User: What surface does this minibinder cover on its target, a bacterial TIGR04086 family membrane protein?

Target: MKRELAINFLFSFVGSAMVWALSPFLSGQVEPWDAKGFYYSAALLIVGLIVGLTRPKHVWSHYAGIILGQLTYMLCFLPGGPLIPVGAAKIAAYSTIALAGAASGAWFRRVSRSAR

Starting binder: MSKEELAIYLFEYLFLISPPPGFSKEAFDAAAEEVYEAIIRRAGDNEAIKAGVNKLRDLKLEAKANGEDVKFSEARKIGYKILELA

Modelled complex:
Amino acid sequence: MKRELAINFLFSFVGSAMVWALSPFLSGQVEPWDAKGFYYSAALLIVGLIVGLTRPKHVWSHYAGIILGQLTYMLCFLPGGPLIPVGAAKIAAYSTIALAGAASGAWFRRVSRSAR
Amino acid sequence: MSKEELAIYLFEYLFLISPPPGFSKEAFDAAAEEVYEAIIRRAGDNEAIKAGVNKLRDLKLEAKANGEDVKFSEARKIGYKILELA
């Protein structure tokens, strides 16, 4: 139980942090929510799908990793201040996209296993 | 208007003017206008705070006129400047 949750968290943490780290190179914006178009939504959905497919148990634990990976990146590498809670709220809301991806990925993994 | 009170109102406004995908833009616009009016009312005669909040509202209106989303990093910077006035 604890080990599975820790692995889920780690995968989701790294994946979501990479969305932010790669944003300047893939979207042209340091902060992915500033990018025009669908970079942030698509990147979060893709990360979600990957972690759900690879780690289908306890899908809800991916949400925590997805949020904290982004928050940690924001707090460590971008200017901070007293309005950080606005960014945290936006991350939590955007991260529902990645959670939907993880639920979809986990469902596909379970269906594939059952069909075998 | 205290710094903490202003921070709470600015938190609400900044979140509402740049909604994530899947949220109703009409509902968020309506709520943003209510929060804007509340800030203007609570600021009283503090014209510097009012000018800052009006700058945020202008950023929202300009983005809407261009069919674009508000650039959150710019809105956040303006929000920090407003907080310095309290």
């Amino acid at each position: 139980m604890k080990r599975e949750l820790a692995i889920n968290f780690l995968f989701s943490f790294v994946g979501s942090a990479m969305v932010w780290a790669l944003s300047p190179f893939l979207s042209g914006q340091v902060e992915p929510w500033d990018a025009k178009g669908f970079y942030y939504s698509a990147a979060l959905l893709i990360v979600g799908l990957i972690v759900g497919l690879t780690r289908p148990k306890h899908v809800w634990s991916h949400y925590a990793g997805i949020i904290l990976g982004q928050l940690t990146y924001m707090l460590c590498f971008l200017p901070g201040g007293p309005l950080i809670p606005v960014g945290a709220a936006k991350i939590a809301a955007y991260s529902t996209i990645a959670l939907a991806g993880a639920a979809s990925g986990a469902w596909f993994r379970r269906v594939s296993r059952s069909a075998r | 208007m205290s710094k903490e009170e202003l921070a709470i109102y600015l938190f609400e406004y900044l979140f509402l003017i740049s909604p994530p995908p899947g949220f109703s833009k009409e509902a968020f616009d309506a709520a943003a206008e209510e929060v804007y009016e509340a800030i203007i009312r609570r600021a009283g005669d503090n014209e510097a705070i009012k000018a800052g909040v009006n700058k945020l509202r202008d950023l929202k209106l300009e983005a809407k006129a261009n069919g674009e989303d508000v650039k959150f990093s710019e809105a956040r910077k303006i929000g920090y400047k407003i907080l310095e006035l309290a």

Expert: It covers a largely hydrophobic stretch from target G81 to Y94, which includes K90, and a neighboring patch of E31, W33, D34 and K36. The 86-residue binder meets them with its first and fourth helices and nearby loops. Every structure, gain and loss described here is a computational estimate rather than a measurement.

User: The first round changes binder S to R at position 18, F to Y at 23 and E to W at 68. What happens?

Expert: It scores below the start, which remains the reference, meaning the best design so far. Binder R18 keeps the backbone hydrogen bond to target K90 but trades the side-chain bond for one to target W33's backbone. Binder Y23 only grazes target A93, and tryptophan cannot replace the salt bridge to target K36. Any of these losses could contribute.

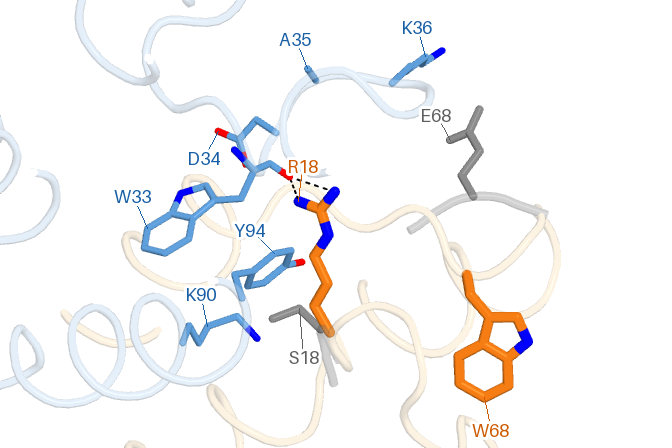
S to R at position 18 and E to W at 68 near target W33, K36 and K90, with old side chains gray, new ones orange and target residues blue. Dashes in these pictures mark polar contacts in a single prediction; some don't hold up in repeat predictions, and the text doesn't count them.

User: What about K to G at position 71 and L to V at 83?

Expert: The modelled interface deteriorates sharply, leaving no reliable placement for the binder. In the reference, binder K71 rests against target D34, and binder L83 against target P82 and L83. Smaller residues may fail to reach those partners.

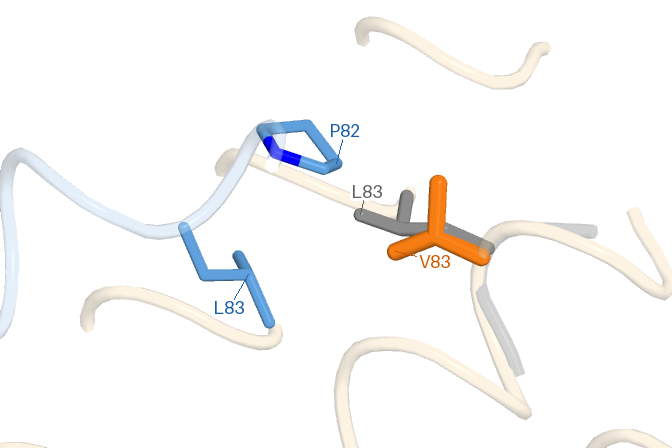
L to V at binder position 83, beside target P82 and L83.

User: And F to I at position 15, P to I at 20 and F to K at 72?

Expert: This is a far poorer predicted binder, with an uncertain pose. Binder F15 and F72 normally both touch target K90, while binder P20 covers target A93 and Y94. Placing a positive charge beside that lysine is plausibly costly, though the edits cannot be separated.

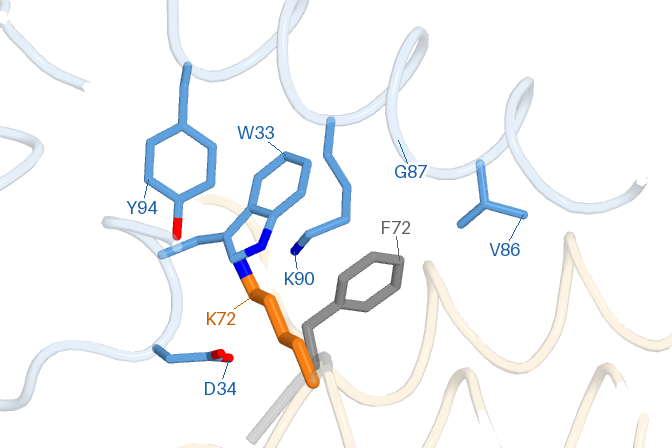
F to K at position 72, overlaid on the reference pose near target W33, V86 and K90.

User: How do K to D at position 71 and F to S at 72 fare?

Expert: They score far below the reference, and the binder cannot be placed with confidence. Aspartate may repel target D34, and serine lacks the ring that lies against target W33, V86 and K90.

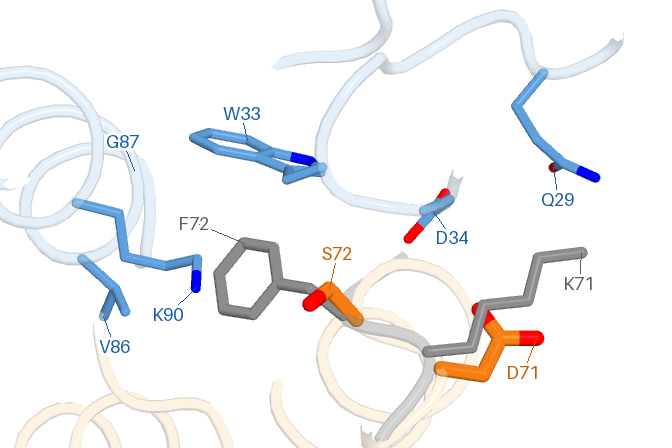
K to D at position 71 and F to S at 72, overlaid on the reference pose near target W33 and D34.

User: What follows from L to H at position 14 and F to Y at 15?

Expert: The pair is predicted to weaken binding greatly, with no dependable pose. Binder L14 ordinarily meets target L83 and V86, and binder F15 meets target A89 and K90. Both edits add polar groups where the surface probably prefers hydrocarbon.

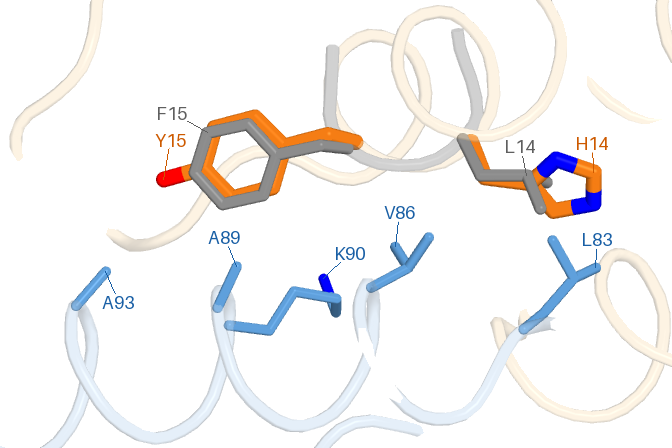
L to H at position 14 and F to Y at 15, near target L83, V86, A89 and K90.

User: Suppose we take F to E at position 15 and R to Q at 76?

Expert: The result is far inferior by the score, and its geometry is unresolved. Glutamate puts a charge where a ring covers target A89, while neutral glutamine cannot preserve binder R76's salt bridge with target E31.

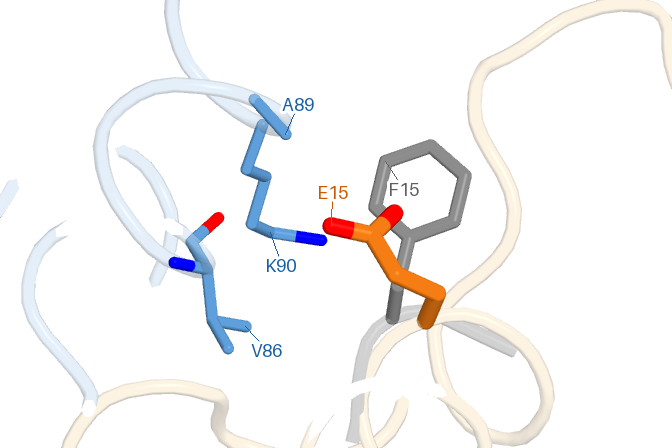
F to E at position 15, beside target V86, A89 and K90.

User: What about P to L at position 20, R to H at 76 and L to N at 83?

Expert: The modelled interface deteriorates. Binder L20 still covers target A93 and Y94, but histidine exchanges the salt bridge for a hydrogen bond to target L83's backbone, and asparagine hardly reaches target P82 and L83. New contacts, binder L10 with target L83 and binder F72 with target G87, apparently do not compensate.

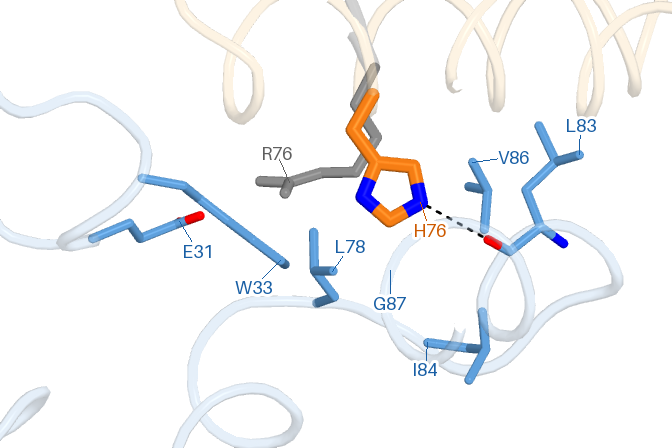
R to H at position 76, near target E31, W33 and L83.

User: And K to Y at position 71 with G to I at 79?

Expert: That round scores far below the reference and yields no trustworthy arrangement. Binder G79 just brushes target L83, so isoleucine might crowd that spot. Tyrosine could also disturb the contact with target D34.

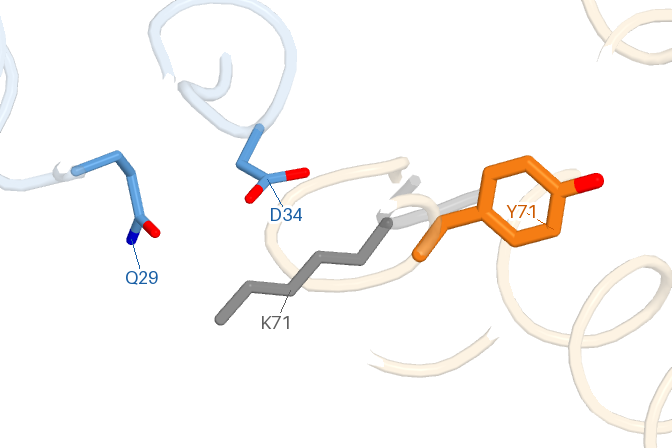
K to Y at position 71, overlaid on the reference pose beside target Q29 and D34.

User: How about F to H at position 11, S to N at 18 and L to A at 83?

Expert: These edits are predicted to weaken binding. Binder H11 keeps target P85 and V86 but swaps A89 for L83, and asparagine preserves the hydrogen bonding to target K90. Binder A83 only skims target P82. Reduced hydrophobic coverage is a likely cost, although binder Y80 gains contact with target G80.

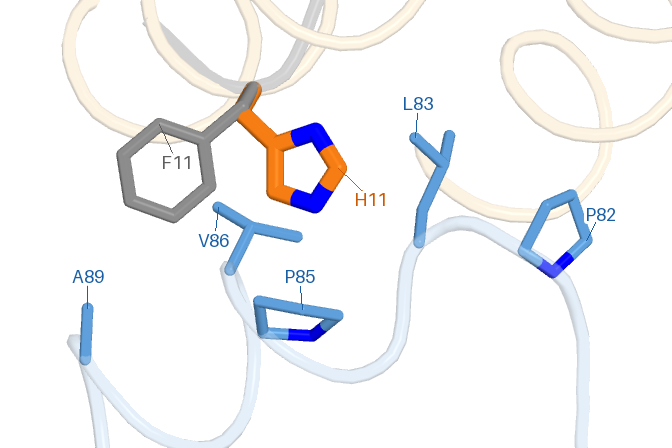
F to H at position 11, near target L83, P85, V86 and A89.

User: What do F to A at position 23, K to R at 71 and R to K at 76 do?

Expert: They give a poorer predicted binder. Binder R71 adds a hydrogen bond to target Q29, and binder K76 retains the salt bridge to target E31. The visible loss is alanine's failure to reach target A93, which need not be the cause.

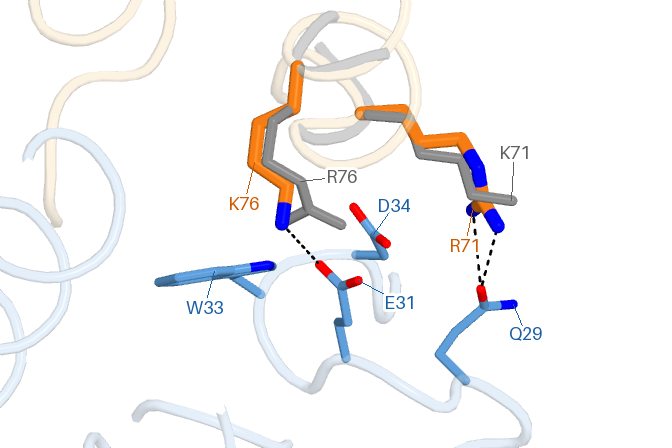
K to R at position 71 and R to K at 76, near target Q29, E31 and D34.

User: What about A to V at position 27 and F to Y at 72?

Expert: The modelled interface improves, and both edits enter the reference. Binder Y72 lies against target W33, V86 and K90 just as phenylalanine does, keeping its backbone hydrogen bond to target D34. Position 27 has no stable target contact either way, so the contacts leave this gain unexplained.

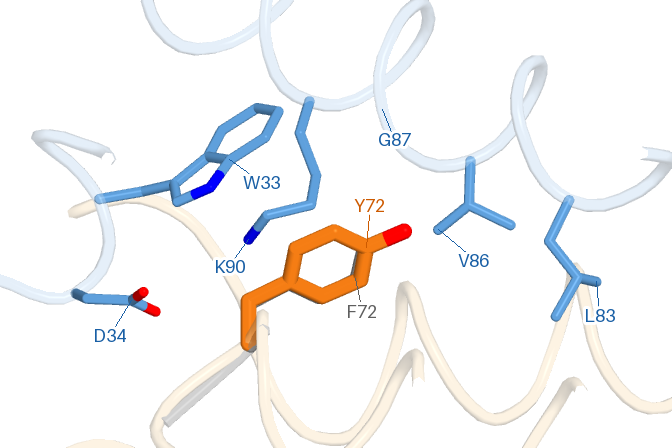
F to Y at position 72, among target W33, D34, V86 and K90.

User: And F to R at position 15, S to K at 18 and G to L at 79?

Expert: This scores far below the new reference, without a reliable pose. Two positive side chains replace partners of target K90, suggesting repulsion, and leucine may crowd target L83.

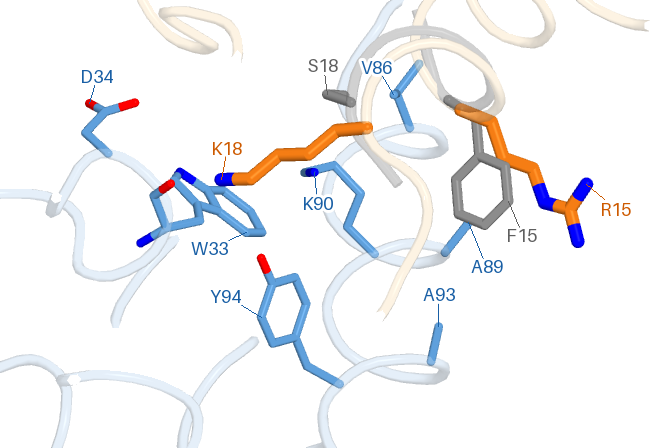
F to R at position 15 and S to K at 18, overlaid on the reference pose near target A89 and K90.

User: How do S to T at position 18, P to D at 19 and E to I at 68 fare?

Expert: They are predicted to weaken binding substantially. Threonine maintains the hydrogen bonding to target K90, and aspartate gains only a glancing touch on target Y94. Isoleucine removes the salt bridge to target K36, and binder F23 loses target A93, which may account for part of the drop.

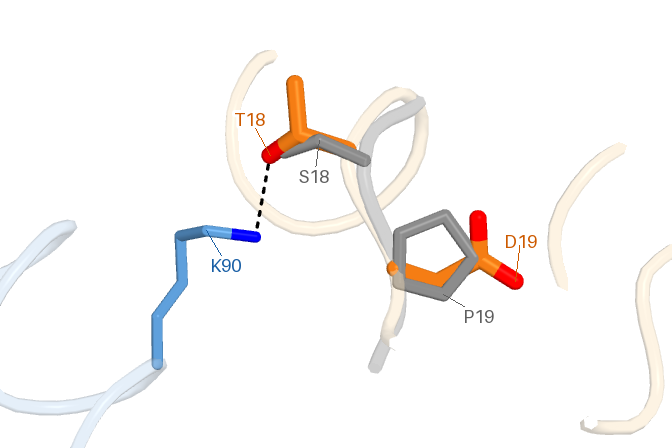
S to T at position 18 and P to D at 19, with target K90.

User: What comes of Y to F at position 72, K to E at 77 and Y to D at 80?

Expert: It is a better predicted binder and becomes the reference. Restored F72 adds target G87. Binder D80 gives up tyrosine's packing against target L83 but keeps the hydrogen bond to that backbone and contact with target G81 and P82. Binder L10 now reaches target L83, binder F23 leaves target A93, and position 77 stays off the interface. No single edit can take the credit.

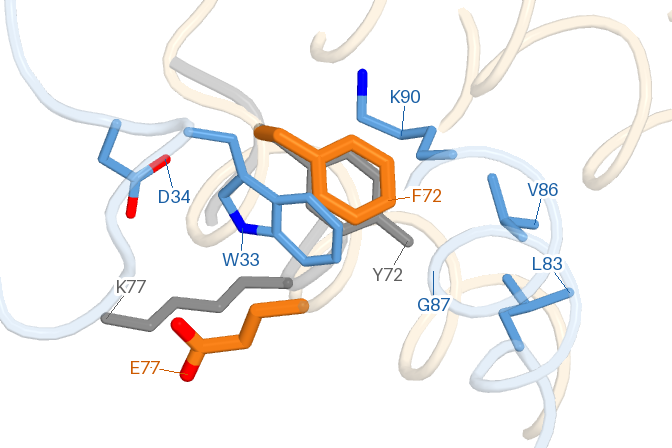
Y to F at position 72 and K to E at 77, with target W33, V86, G87 and K90.

User: And P to V at position 19 with R to A at 76?

Expert: The modelled interface deteriorates markedly. Alanine loses arginine's salt bridge to target E31 and its contact with target L83, while binder D80 loses target G81. Valine gives up only a faint touch on target Y94, so position 76 is the likelier cause.

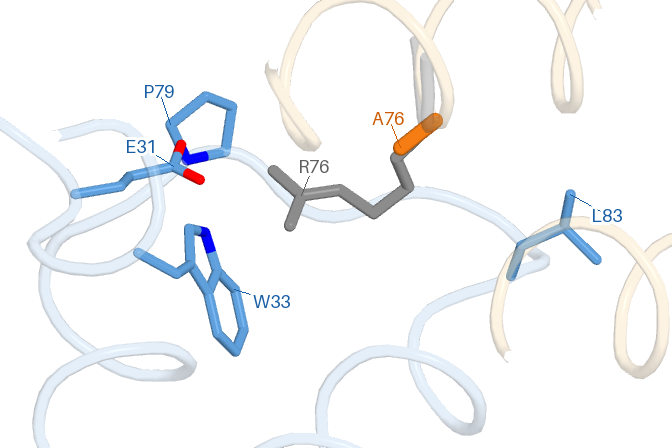
R to A at position 76, near target E31, P79 and L83.

User: What about F to N at position 15, G to V at 79 and D to M at 80?

Expert: That design is far inferior by the score, with no settled placement. Asparagine removes the ring covering target A89 and K90, while the other edits may disrupt the close fit along target G81 to L83.

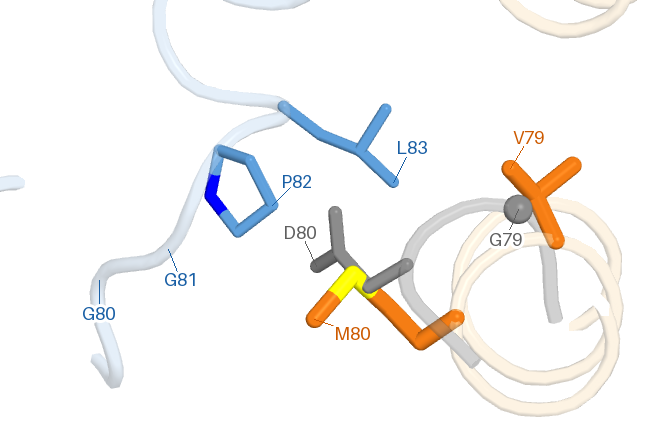
G to V at position 79 and D to M at 80, beside target G81, P82 and L83.

User: How about R to H at position 57, E to I at 84 and L to A at 85?

Expert: This round scores above the reference, and all three edits are kept. Binder I84 settles against target P82, where glutamate makes no lasting contact. Positions 57 and 85 remain off the interface. Hydrophobic contact with the proline ring is a plausible explanation, though no variant isolates it.

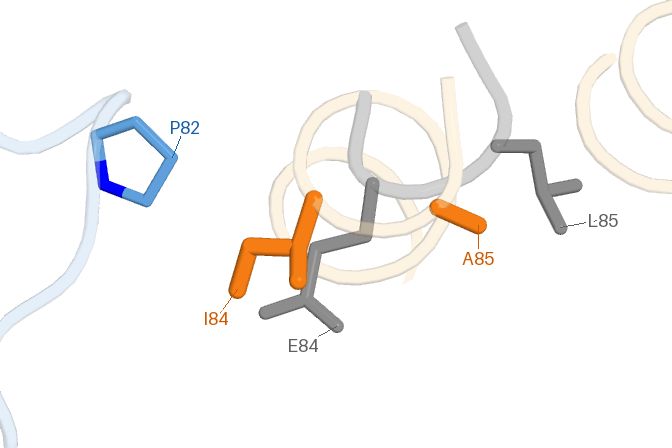
E to I at position 84 and L to A at 85, with target P82.

User: Which design is best overall?

Expert: The one just described, which scores far above the start. It carries V27, H57, E77, D80, I84 and A85, with position 72 back at phenylalanine.

Final binder: MSKEELAIYLFEYLFLISPPPGFSKEVFDAAAEEVYEAIIRRAGDNEAIKAGVNKLHDLKLEAKANGEDVKFSEAREIGDKILIAA

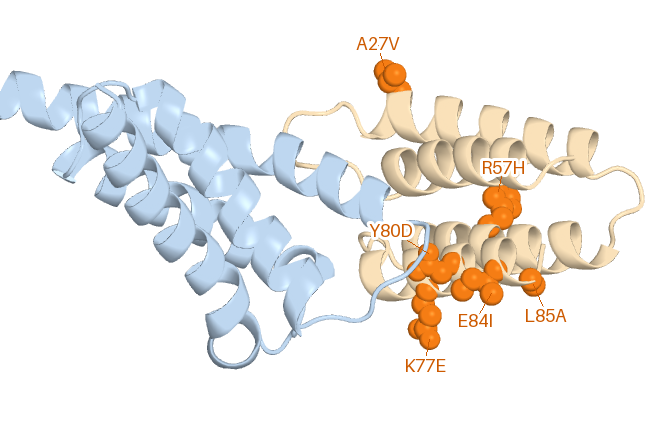
The final complex, with the target pale blue, the binder pale orange and side chains differing from the start as orange spheres.

User: So what does this target want from a binder?

Expert: The predictions favor hydrophobic coverage of target P82 to Y94. Binder L10, F11, L14 and F15 supply it from the first helix, P20 and P21 cover target Y94, and binder L83 and I84 meet target P82. Position 72 suits an aromatic ring, F or Y, against target W33, V86 and K90.

Around that core, they favor polar partners: binder S18 for target K90, binder E68 for target K36, and binder K71 and S73 for target D34. Binder D80 hydrogen-bonds to target L83's backbone. Arginine is preferred at 76, although in the final model it bonds to target P79's backbone and lies against target L83 and I84, so its value may go beyond a salt bridge.

Because edits come in groups, the warnings are inferences. The predictions favor designs that avoid replacing binder F15, removing the ring at 72, enlarging G79, shortening binder L83 or bringing positive charge beside target K90.